Biochemist: The target is an ASCH domain-containing ribonuclease from Zymomonas mobilis subsp. mobilis: MTDIPDRKEAVISLWPEFAKAIVSGKKTVEFRRRIPLPALSARIWIYATRPVKSVIGFAYLEAIVQGDVNTLWSRYGREAFLSEQQYRDYFEGTEKATAFLLRDHQPIRPINLDQLKEIRANFQPPQSLTWLRKEETQKLVSLTSQVE

The starting binder is a nanobody: AVQLQASGGGFVQPGGSLRLSCAASGFTFSDYSMGWFRQAPGKEREFVSYIFLDGDSGYYEDSVKGRFTISRDNSKNTVYLQMNSLRAEDTATYYCAAIRFNPDEPPEKAVDYWGQGTQVTVSS

Here is the predicted structure of the unmutated complex.
Amino acid sequence: MTDIPDRKEAVISLWPEFAKAIVSGKKTVEFRRRIPLPALSARIWIYATRPVKSVIGFAYLEAIVQGDVNTLWSRYGREAFLSEQQYRDYFEGTEKATAFLLRDHQPIRPINLDQLKEIRANFQPPQSLTWLRKEETQKLVSLTSQVE
Amino acid sequence: AVQLQASGGGFVQPGGSLRLSCAASGFTFSDYSMGWFRQAPGKEREFVSYIFLDGDSGYYEDSVKGRFTISRDNSKNTVYLQMNSLRAEDTATYYCAAIRFNPDEPPEKAVDYWGQGTQVTVSS
Repeated sequence: MTDIPDRKEAVISLWPEFAKAIVSGKKTVEFRRRIPLPALSARIWIYATRPVKSVIGFAYLEAIVQGDVNTLWSRYGREAFLSEQQYRDYFEGTEKATAFLLRDHQPIRPINLDQLKEIRANFQPPQSLTWLRKEETQKLVSLTSQVE
Repeated sequence: AVQLQASGGGFVQPGGSLRLSCAASGFTFSDYSMGWFRQAPGKEREFVSYIFLDGDSGYYEDSVKGRFTISRDNSKNTVYLQMNSLRAEDTATYYCAAIRFNPDEPPEKAVDYWGQGTQVTVSS
């Protein structure tokens, strides 16, 4: 019997500067127009896109807030490591936004794409988010346990 | 009219250096991340480097890391690529690009504006 994803473990893709900001604690809010919703307290593994191409850490999902684009910027924009212009450009023509509020960031030694392909055959970085199966999560955690 | 005018290419021997420049006009330069891409004849255009809009963070493909340095001067609306220790495989047309923030796509797919390119030829 294969594991069925329970939405408690996810990989999300971000551009390197935003990924680094999350794992260092400079960014605790991620805004998206539309994105599948993880379970609360889910572990969110942070994949930094090209050219980094690695999982560089994780954080935990404390809350999901959906609402008006203007209201969400007013409340959470300071925590997003994002200029107001970038936010306005991304949400142009959109009335609603989703905010992921993140806690307990943890940087790790990068787990590169070759290693990810060992955890999941034919692993491809998600366009936004992908779920991890229990077996995949156990393998990924095992790699993060290698201390230097 | 948006323009991204790349210059500074040329012929160089292996191990040599070139500095590319890309002057921008017709858009708010400081609102964009800027990138360099390259395309060799008969191959797909590939990502080389990009720099965040405030100029503090540059990111590089592995094949050029340590040899190439991206920088920008927002007061001159210009992005630069310093290319050192050039190799034959670096021969390509180099294109600068203005990249709009869009977390739904990887940066190389979020290009709003492309330059016309400048030729770099590294001949053994």

With each chain numbered sequentially, rather than by an antibody scheme, where do they meet?

Structural biologist: The binder's CDR3 lies against target Trp15, Phe18, Leu82 and Tyr90, and reaches Arg32 and Arg33. CDR2 and the framework cover target Pro16, Glu17, Lys20, Arg50 and Pro51. All structures and binding outcomes here come from computation, not measurement.

Biochemist: What does p.Phe101Tyr do in CDR3?

Structural biologist: Binder Phe101 sits among target Phe18, Leu82, Gln86 and Tyr90. The variant is expected to be a much stronger binder and becomes the baseline, the design to build on and compare against. Tyrosine keeps those neighbours, while binder Arg100 gains contact with target Asp89. The hydroxyl may suit this partly polar pocket, though it has no evident hydrogen bond.

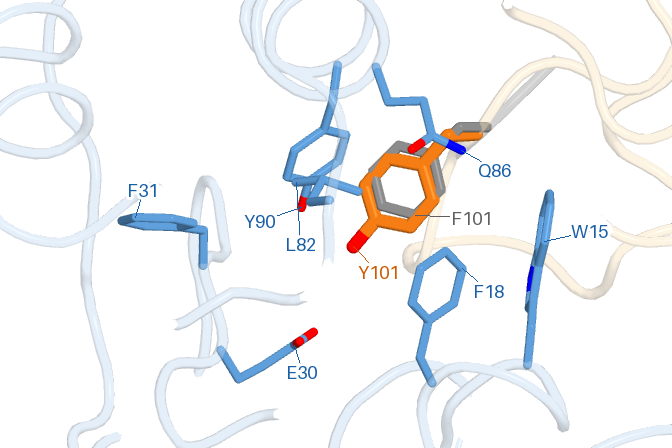
The p.Phe101Tyr replacement, old side chain gray and new orange, with target residues including Phe18, Leu82 and Tyr90 in blue. Each close-up shows one of several predicted models, with close polar atoms joined by dashes; some don't hold up in repeat predictions, and the text doesn't count them.

Biochemist: And p.Pro107Met, further along that loop?

Structural biologist: The proline rests against target Trp15. Predicted binding is about the same, so the baseline stays. Methionine also meets Trp15. Binder Ser33 and Arg100 gain polar links to target Glu17 and Glu92, respectively, perhaps offsetting a lost salt bridge between binder Glu61 and target Arg50.

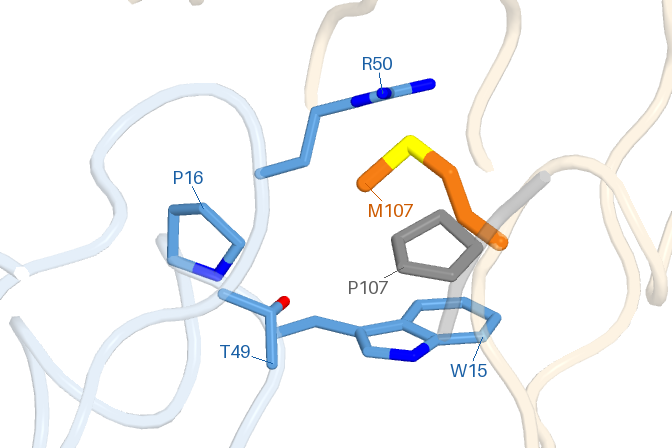
The p.Pro107Met replacement beside target Trp15, Pro16, Thr49 and Arg50.

Biochemist: What about p.Asp104Trp?

Structural biologist: This CDR3 aspartate forms a salt bridge with target Arg33, and both touches and hydrogen-bonds to target Tyr90. A much weaker binder is expected. The variant cannot be placed reliably on the target, so its contacts are unknown. Trading a small, paired charge for a bulky neutral ring plausibly explains the loss.

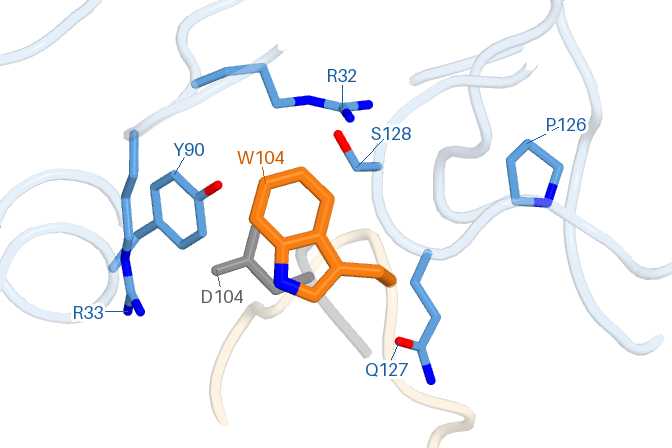
The p.Asp104Trp replacement near target Arg32, Arg33 and Tyr90.

Biochemist: How does p.Asn102Ile fare?

Structural biologist: In the baseline, this CDR3 asparagine hydrogen-bonds to target Arg33. The variant is expected to be a far weaker binder, and no trustworthy bound arrangement emerges. Isoleucine's side chain cannot hydrogen-bond, and its branching may also disturb the loop.

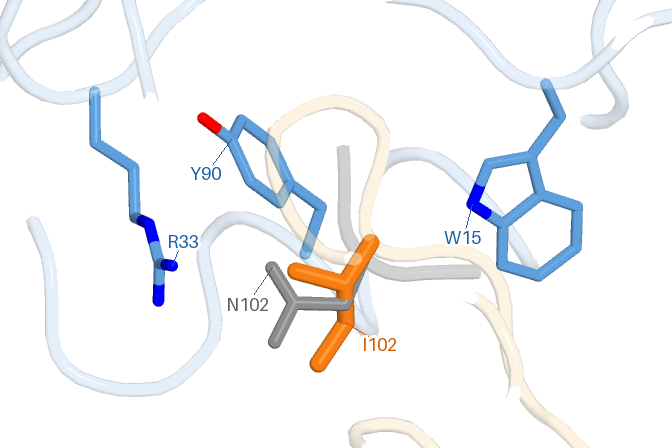
Target Trp15, Arg33 and Tyr90 around p.Asn102Ile.

Biochemist: What happens with p.Glu105Leu?

Structural biologist: Glu105, in CDR3, hydrogen-bonds to target Trp15 through its backbone. This variant is expected to be a slightly stronger binder and becomes the baseline. The backbone bond survives, and new contacts include a salt bridge from binder Arg100 to target Glu92 and packing of binder Asn102 against target Tyr90. Leucine adds no contact itself, so the benefit may be indirect.

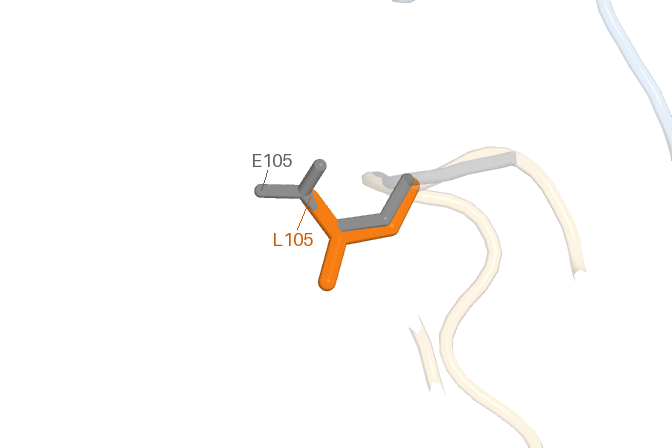
The p.Glu105Leu replacement, with no target residue close enough to be drawn.

Biochemist: What does p.Pro107Val change?

Structural biologist: The proline still lies against target Trp15. An equally strong binder, roughly, is expected, and proline stays. Valine preserves that contact, which may be all this spot needs. Elsewhere, binder Tyr59 gains a hydrogen bond to target Glu17, while binder Arg100 loses its salt bridge to target Asp89.

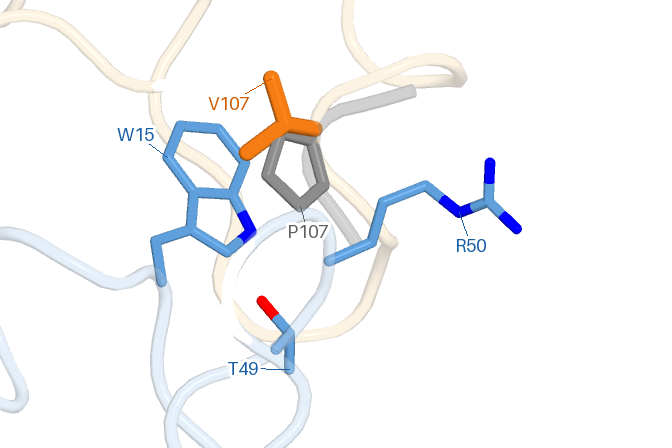
The p.Pro107Val replacement beside target Trp15, Thr49 and Arg50.

Biochemist: And p.Pro107Ile, at that same contact with target Trp15?

Structural biologist: Expected binding is essentially unchanged, as is the baseline. Isoleucine reaches Trp15 too, although binder Phe47 and Tyr50 lose some packing. The target's indole ring seems to accept several nonpolar partners without a clear preference.

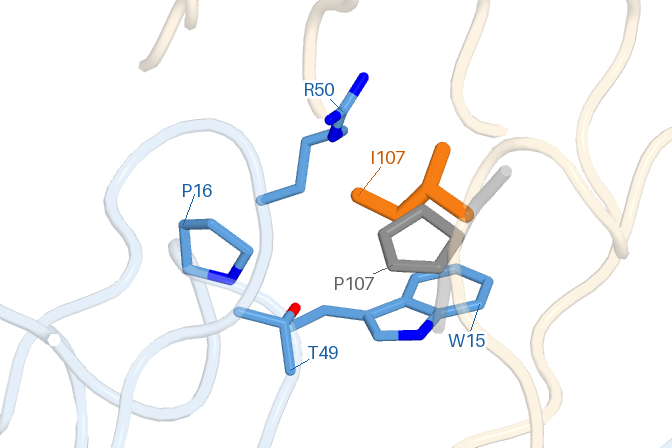
Target Trp15, Pro16, Thr49 and Arg50 around p.Pro107Ile.

Biochemist: What follows from p.Arg100Lys?

Structural biologist: This CDR3 arginine forms salt bridges with target Asp89 and Glu92, also touching Asp89 and hydrogen-bonding to its backbone. The variant is expected to bind about as well, so arginine remains. Lysine keeps only the packing against Asp89, while binder Asn102 gains a hydrogen bond to target Arg33. Those salt bridges may contribute little overall.

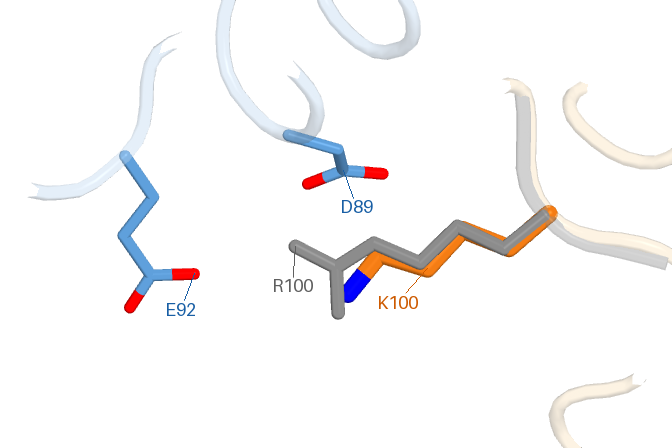
The p.Arg100Lys replacement with target Asp89 and Glu92.

Biochemist: In CDR2, what about p.Tyr59Met?

Structural biologist: The tyrosine spreads across target Pro16, Glu17, Lys20, Pro51 and Val52. With methionine, the nanobody is expected to be a much weaker binder. Contacts with Glu17 and Val52 disappear, and binder Tyr50 loses its packing against both target prolines. A flexible chain probably covers this patch less well than a broad ring.

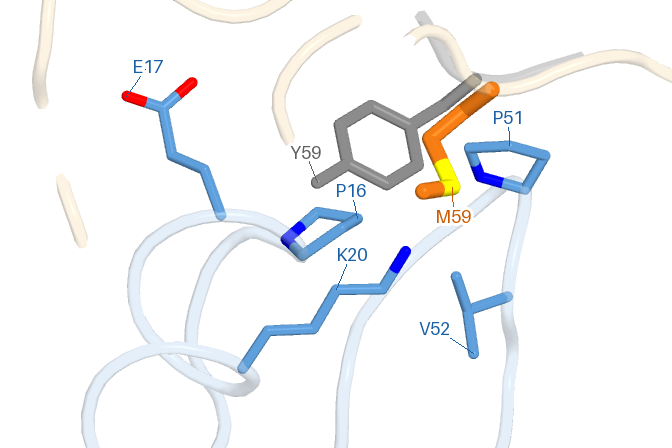
The p.Tyr59Met replacement beside target Pro16, Glu17, Lys20, Pro51 and Val52.

Biochemist: What does the reversal p.Tyr101Phe give?

Structural biologist: Binder Tyr101 contacts target Phe18, Leu82, Gln86 and Tyr90. The reversal is expected to be a weaker binder, so tyrosine stays. Phenylalanine keeps those contacts and adds target Trp15, but binder Arg100 loses packing against target Asp89 and its bridge to Glu92. Both directions favor the hydroxyl, possibly through loop positioning, though the contacts do not settle why.

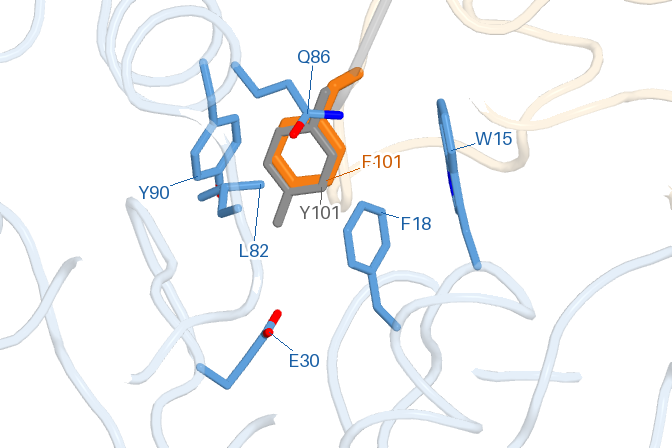
The p.Tyr101Phe replacement among target Trp15, Phe18, Leu82, Gln86 and Tyr90.

Biochemist: How about p.Pro103Asp?

Structural biologist: This CDR3 proline nestles against target Arg32 and Tyr90. The expectation is a far weaker binder. Aspartate keeps the Tyr90 contact and forms a salt bridge with Arg32, but also lies near the negative charge of target Glu30. Repulsion, perhaps with the loss of proline's rigidity, likely outweighs the new pairing.

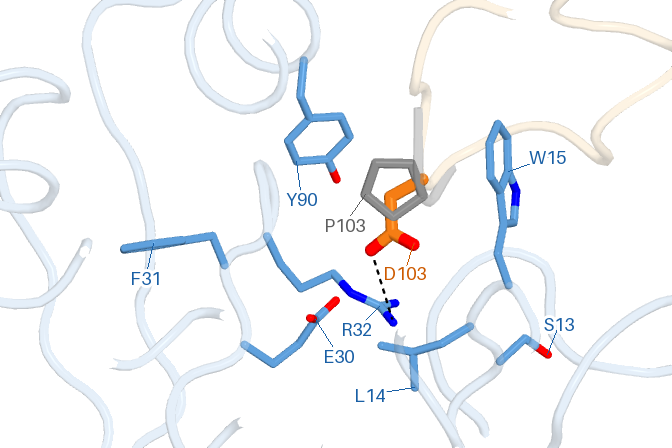
Target Glu30, Arg32 and Tyr90 around p.Pro103Asp.

Biochemist: And p.Tyr59Gly?

Structural biologist: Here the CDR2 ring again starts out covering target Pro16, Glu17, Lys20, Pro51 and Val52. The variant is expected to be a much weaker binder. Glycine only grazes Pro51, and binder Phe47 loses contact with that proline. Together with methionine, this suggests that the patch needs tyrosine's broad surface.

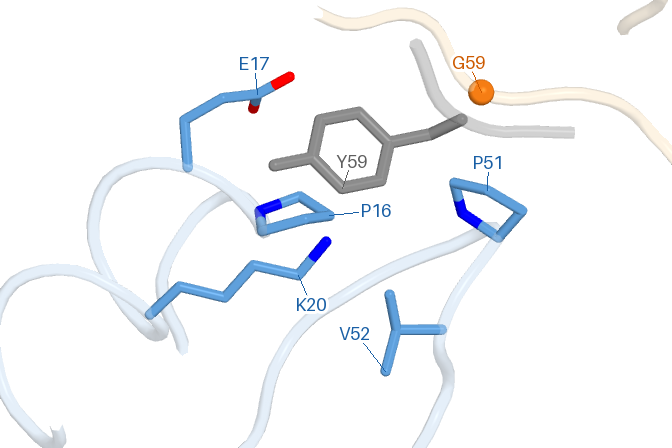
The p.Tyr59Gly replacement with target Pro16, Glu17, Lys20, Pro51 and Val52.

Biochemist: What comes of p.Ala110Val?

Structural biologist: This CDR3 alanine touches target Trp15. Valine is expected to make a weaker binder. It still meets Trp15, but binder Phe47 loses contact with target Arg50, and binder Tyr50 with target Pro16 and Pro51. The extra bulk may shift the nanobody, although the same losses are tolerated with p.Pro107Ile, so they cannot be the whole explanation.

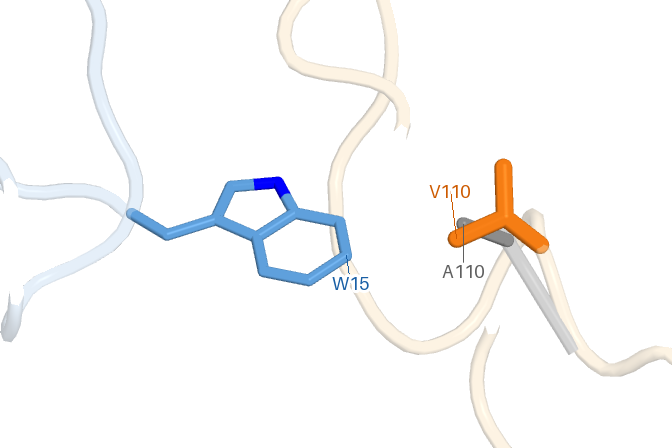
The p.Ala110Val replacement beside target Trp15.

Biochemist: In CDR1, what does p.Asp31Tyr do?

Structural biologist: The aspartate lies against target Gln85. A binder of similar strength is expected, leaving the baseline as it is. Tyrosine touches the same glutamine and finds no additional partner, suggesting that neither charge nor ring matters much here.

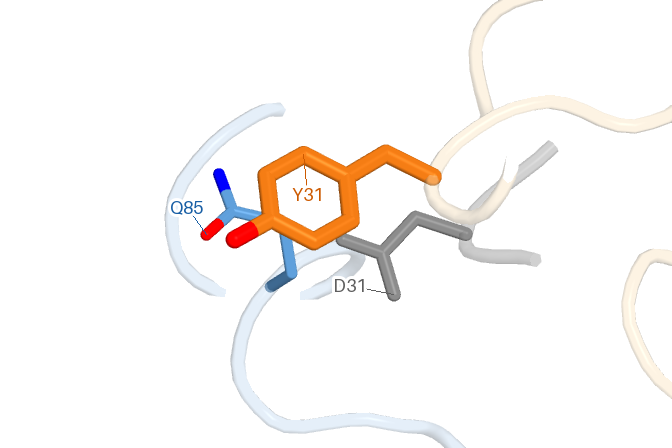
The p.Asp31Tyr replacement next to target Gln85.

Biochemist: What about p.Asn102Trp?

Structural biologist: In the current baseline, binder Asn102 rests against target Tyr90. This variant is expected to be a far weaker binder. Tryptophan touches target Arg33 as well as Tyr90, but binder Tyr50 and Arg100 lose packing, and binder Asp31 approaches the like-charged target Asp89. Given the isoleucine result, this position probably favors a compact, polar residue.

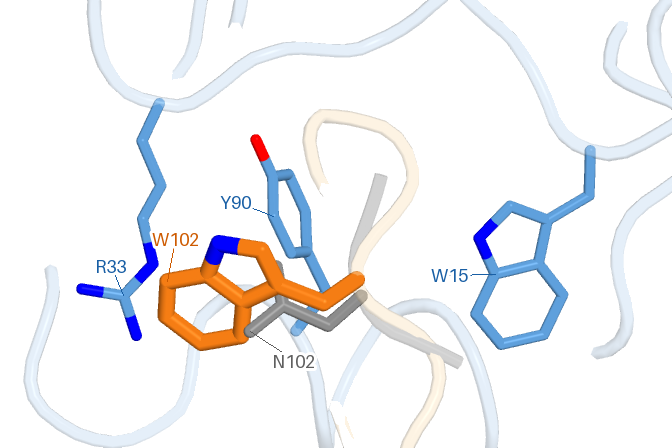
Target Trp15, Arg33 and Tyr90 around p.Asn102Trp.

Biochemist: How does p.Pro106Ser fare?

Structural biologist: This CDR3 proline only brushes target Trp15. A slightly stronger binder is expected, and the variant becomes the baseline. Serine settles against target Thr49, with no contact changes elsewhere. A less constrained backbone may allow that approach.

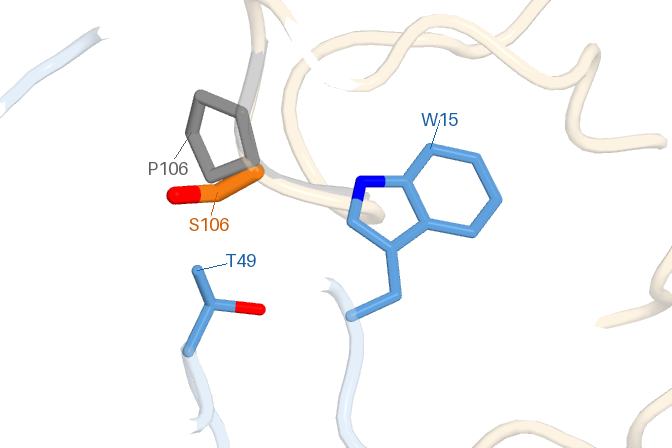
The p.Pro106Ser replacement with target Trp15 and Thr49.

Biochemist: And p.Ser33Thr?

Structural biologist: The CDR1 serine makes marginal contact with target Trp15 and Glu17. Predicted binding hardly moves, so serine stays. Threonine just skims Trp15. Gains and losses elsewhere may cancel: binder Tyr59, for example, gains a hydrogen bond to target Lys20 but loses packing against target Glu17.

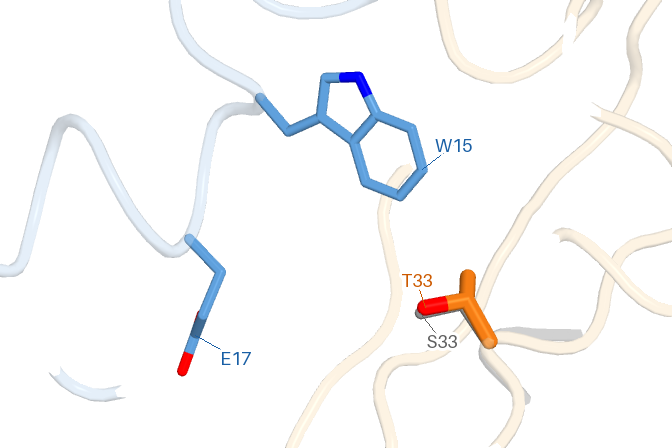
The p.Ser33Thr replacement near target Trp15 and Glu17.

Biochemist: What happens with p.Phe52Ser?

Structural biologist: This CDR2 phenylalanine lies against target Glu17, Phe18 and Phe81. The variant is expected to be a stronger binder and becomes the baseline. Serine scarcely reaches Glu17, while binder Glu61 gains a salt bridge with target Lys53 and loses packing against target Arg50. The contacts do not clearly explain the gain. A small polar residue may relieve crowding or leave Glu17 better hydrated.

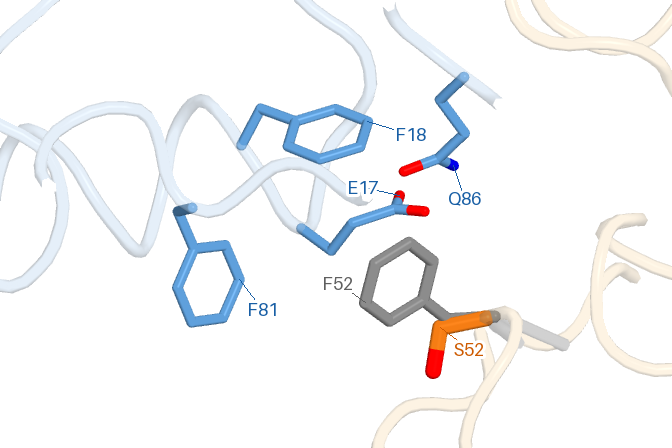
The p.Phe52Ser replacement beside target Glu17, Phe18, Phe81 and Gln86.

Biochemist: Which design comes out best overall?

Structural biologist: The one carrying p.Phe52Ser, p.Phe101Tyr, p.Glu105Leu and p.Pro106Ser. Its interface is confidently modelled, and it is expected to be a much stronger binder than the starting nanobody.

Its sequence is: AVQLQASGGGFVQPGGSLRLSCAASGFTFSDYSMGWFRQAPGKEREFVSYISLDGDSGYYEDSVKGRFTISRDNSKNTVYLQMNSLRAEDTATYYCAAIRYNPDLSPEKAVDYWGQGTQVTVSS

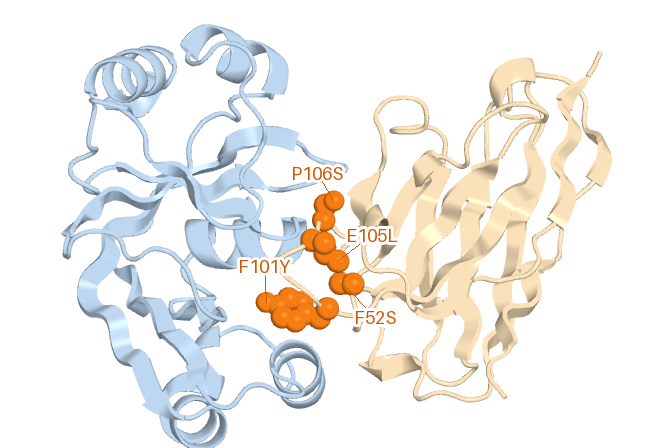
The final complex, target pale blue and binder pale orange, with side chains that differ from the start as orange spheres.

Biochemist: So what does this target want from a binder?

Structural biologist: The predictions favor a CDR3 fitted closely around target Trp15 and Tyr90. On the binder, that means tyrosine at 101, compact polar asparagine at 102, proline at 103, aspartate at 104 to pair with target Arg33, and small alanine at 110. In CDR2, they favor Tyr59's broad ring across target Pro16 and Pro51, and serine over phenylalanine at 52. Binder Phe47, Tyr50 and Glu61 also cover the patch around target Pro51, though no variant tests them.

Binder Leu105 and Ser106 bring slight predicted gains. Position 107 accepts several nonpolar side chains, and 31, 33 and 100 tolerate the replacements tried. The predictions argue against removing the ring at binder position 59, adding hydrophobic bulk at 102, 104 or 110, and placing an acid at 103, where target Glu30 lies close by.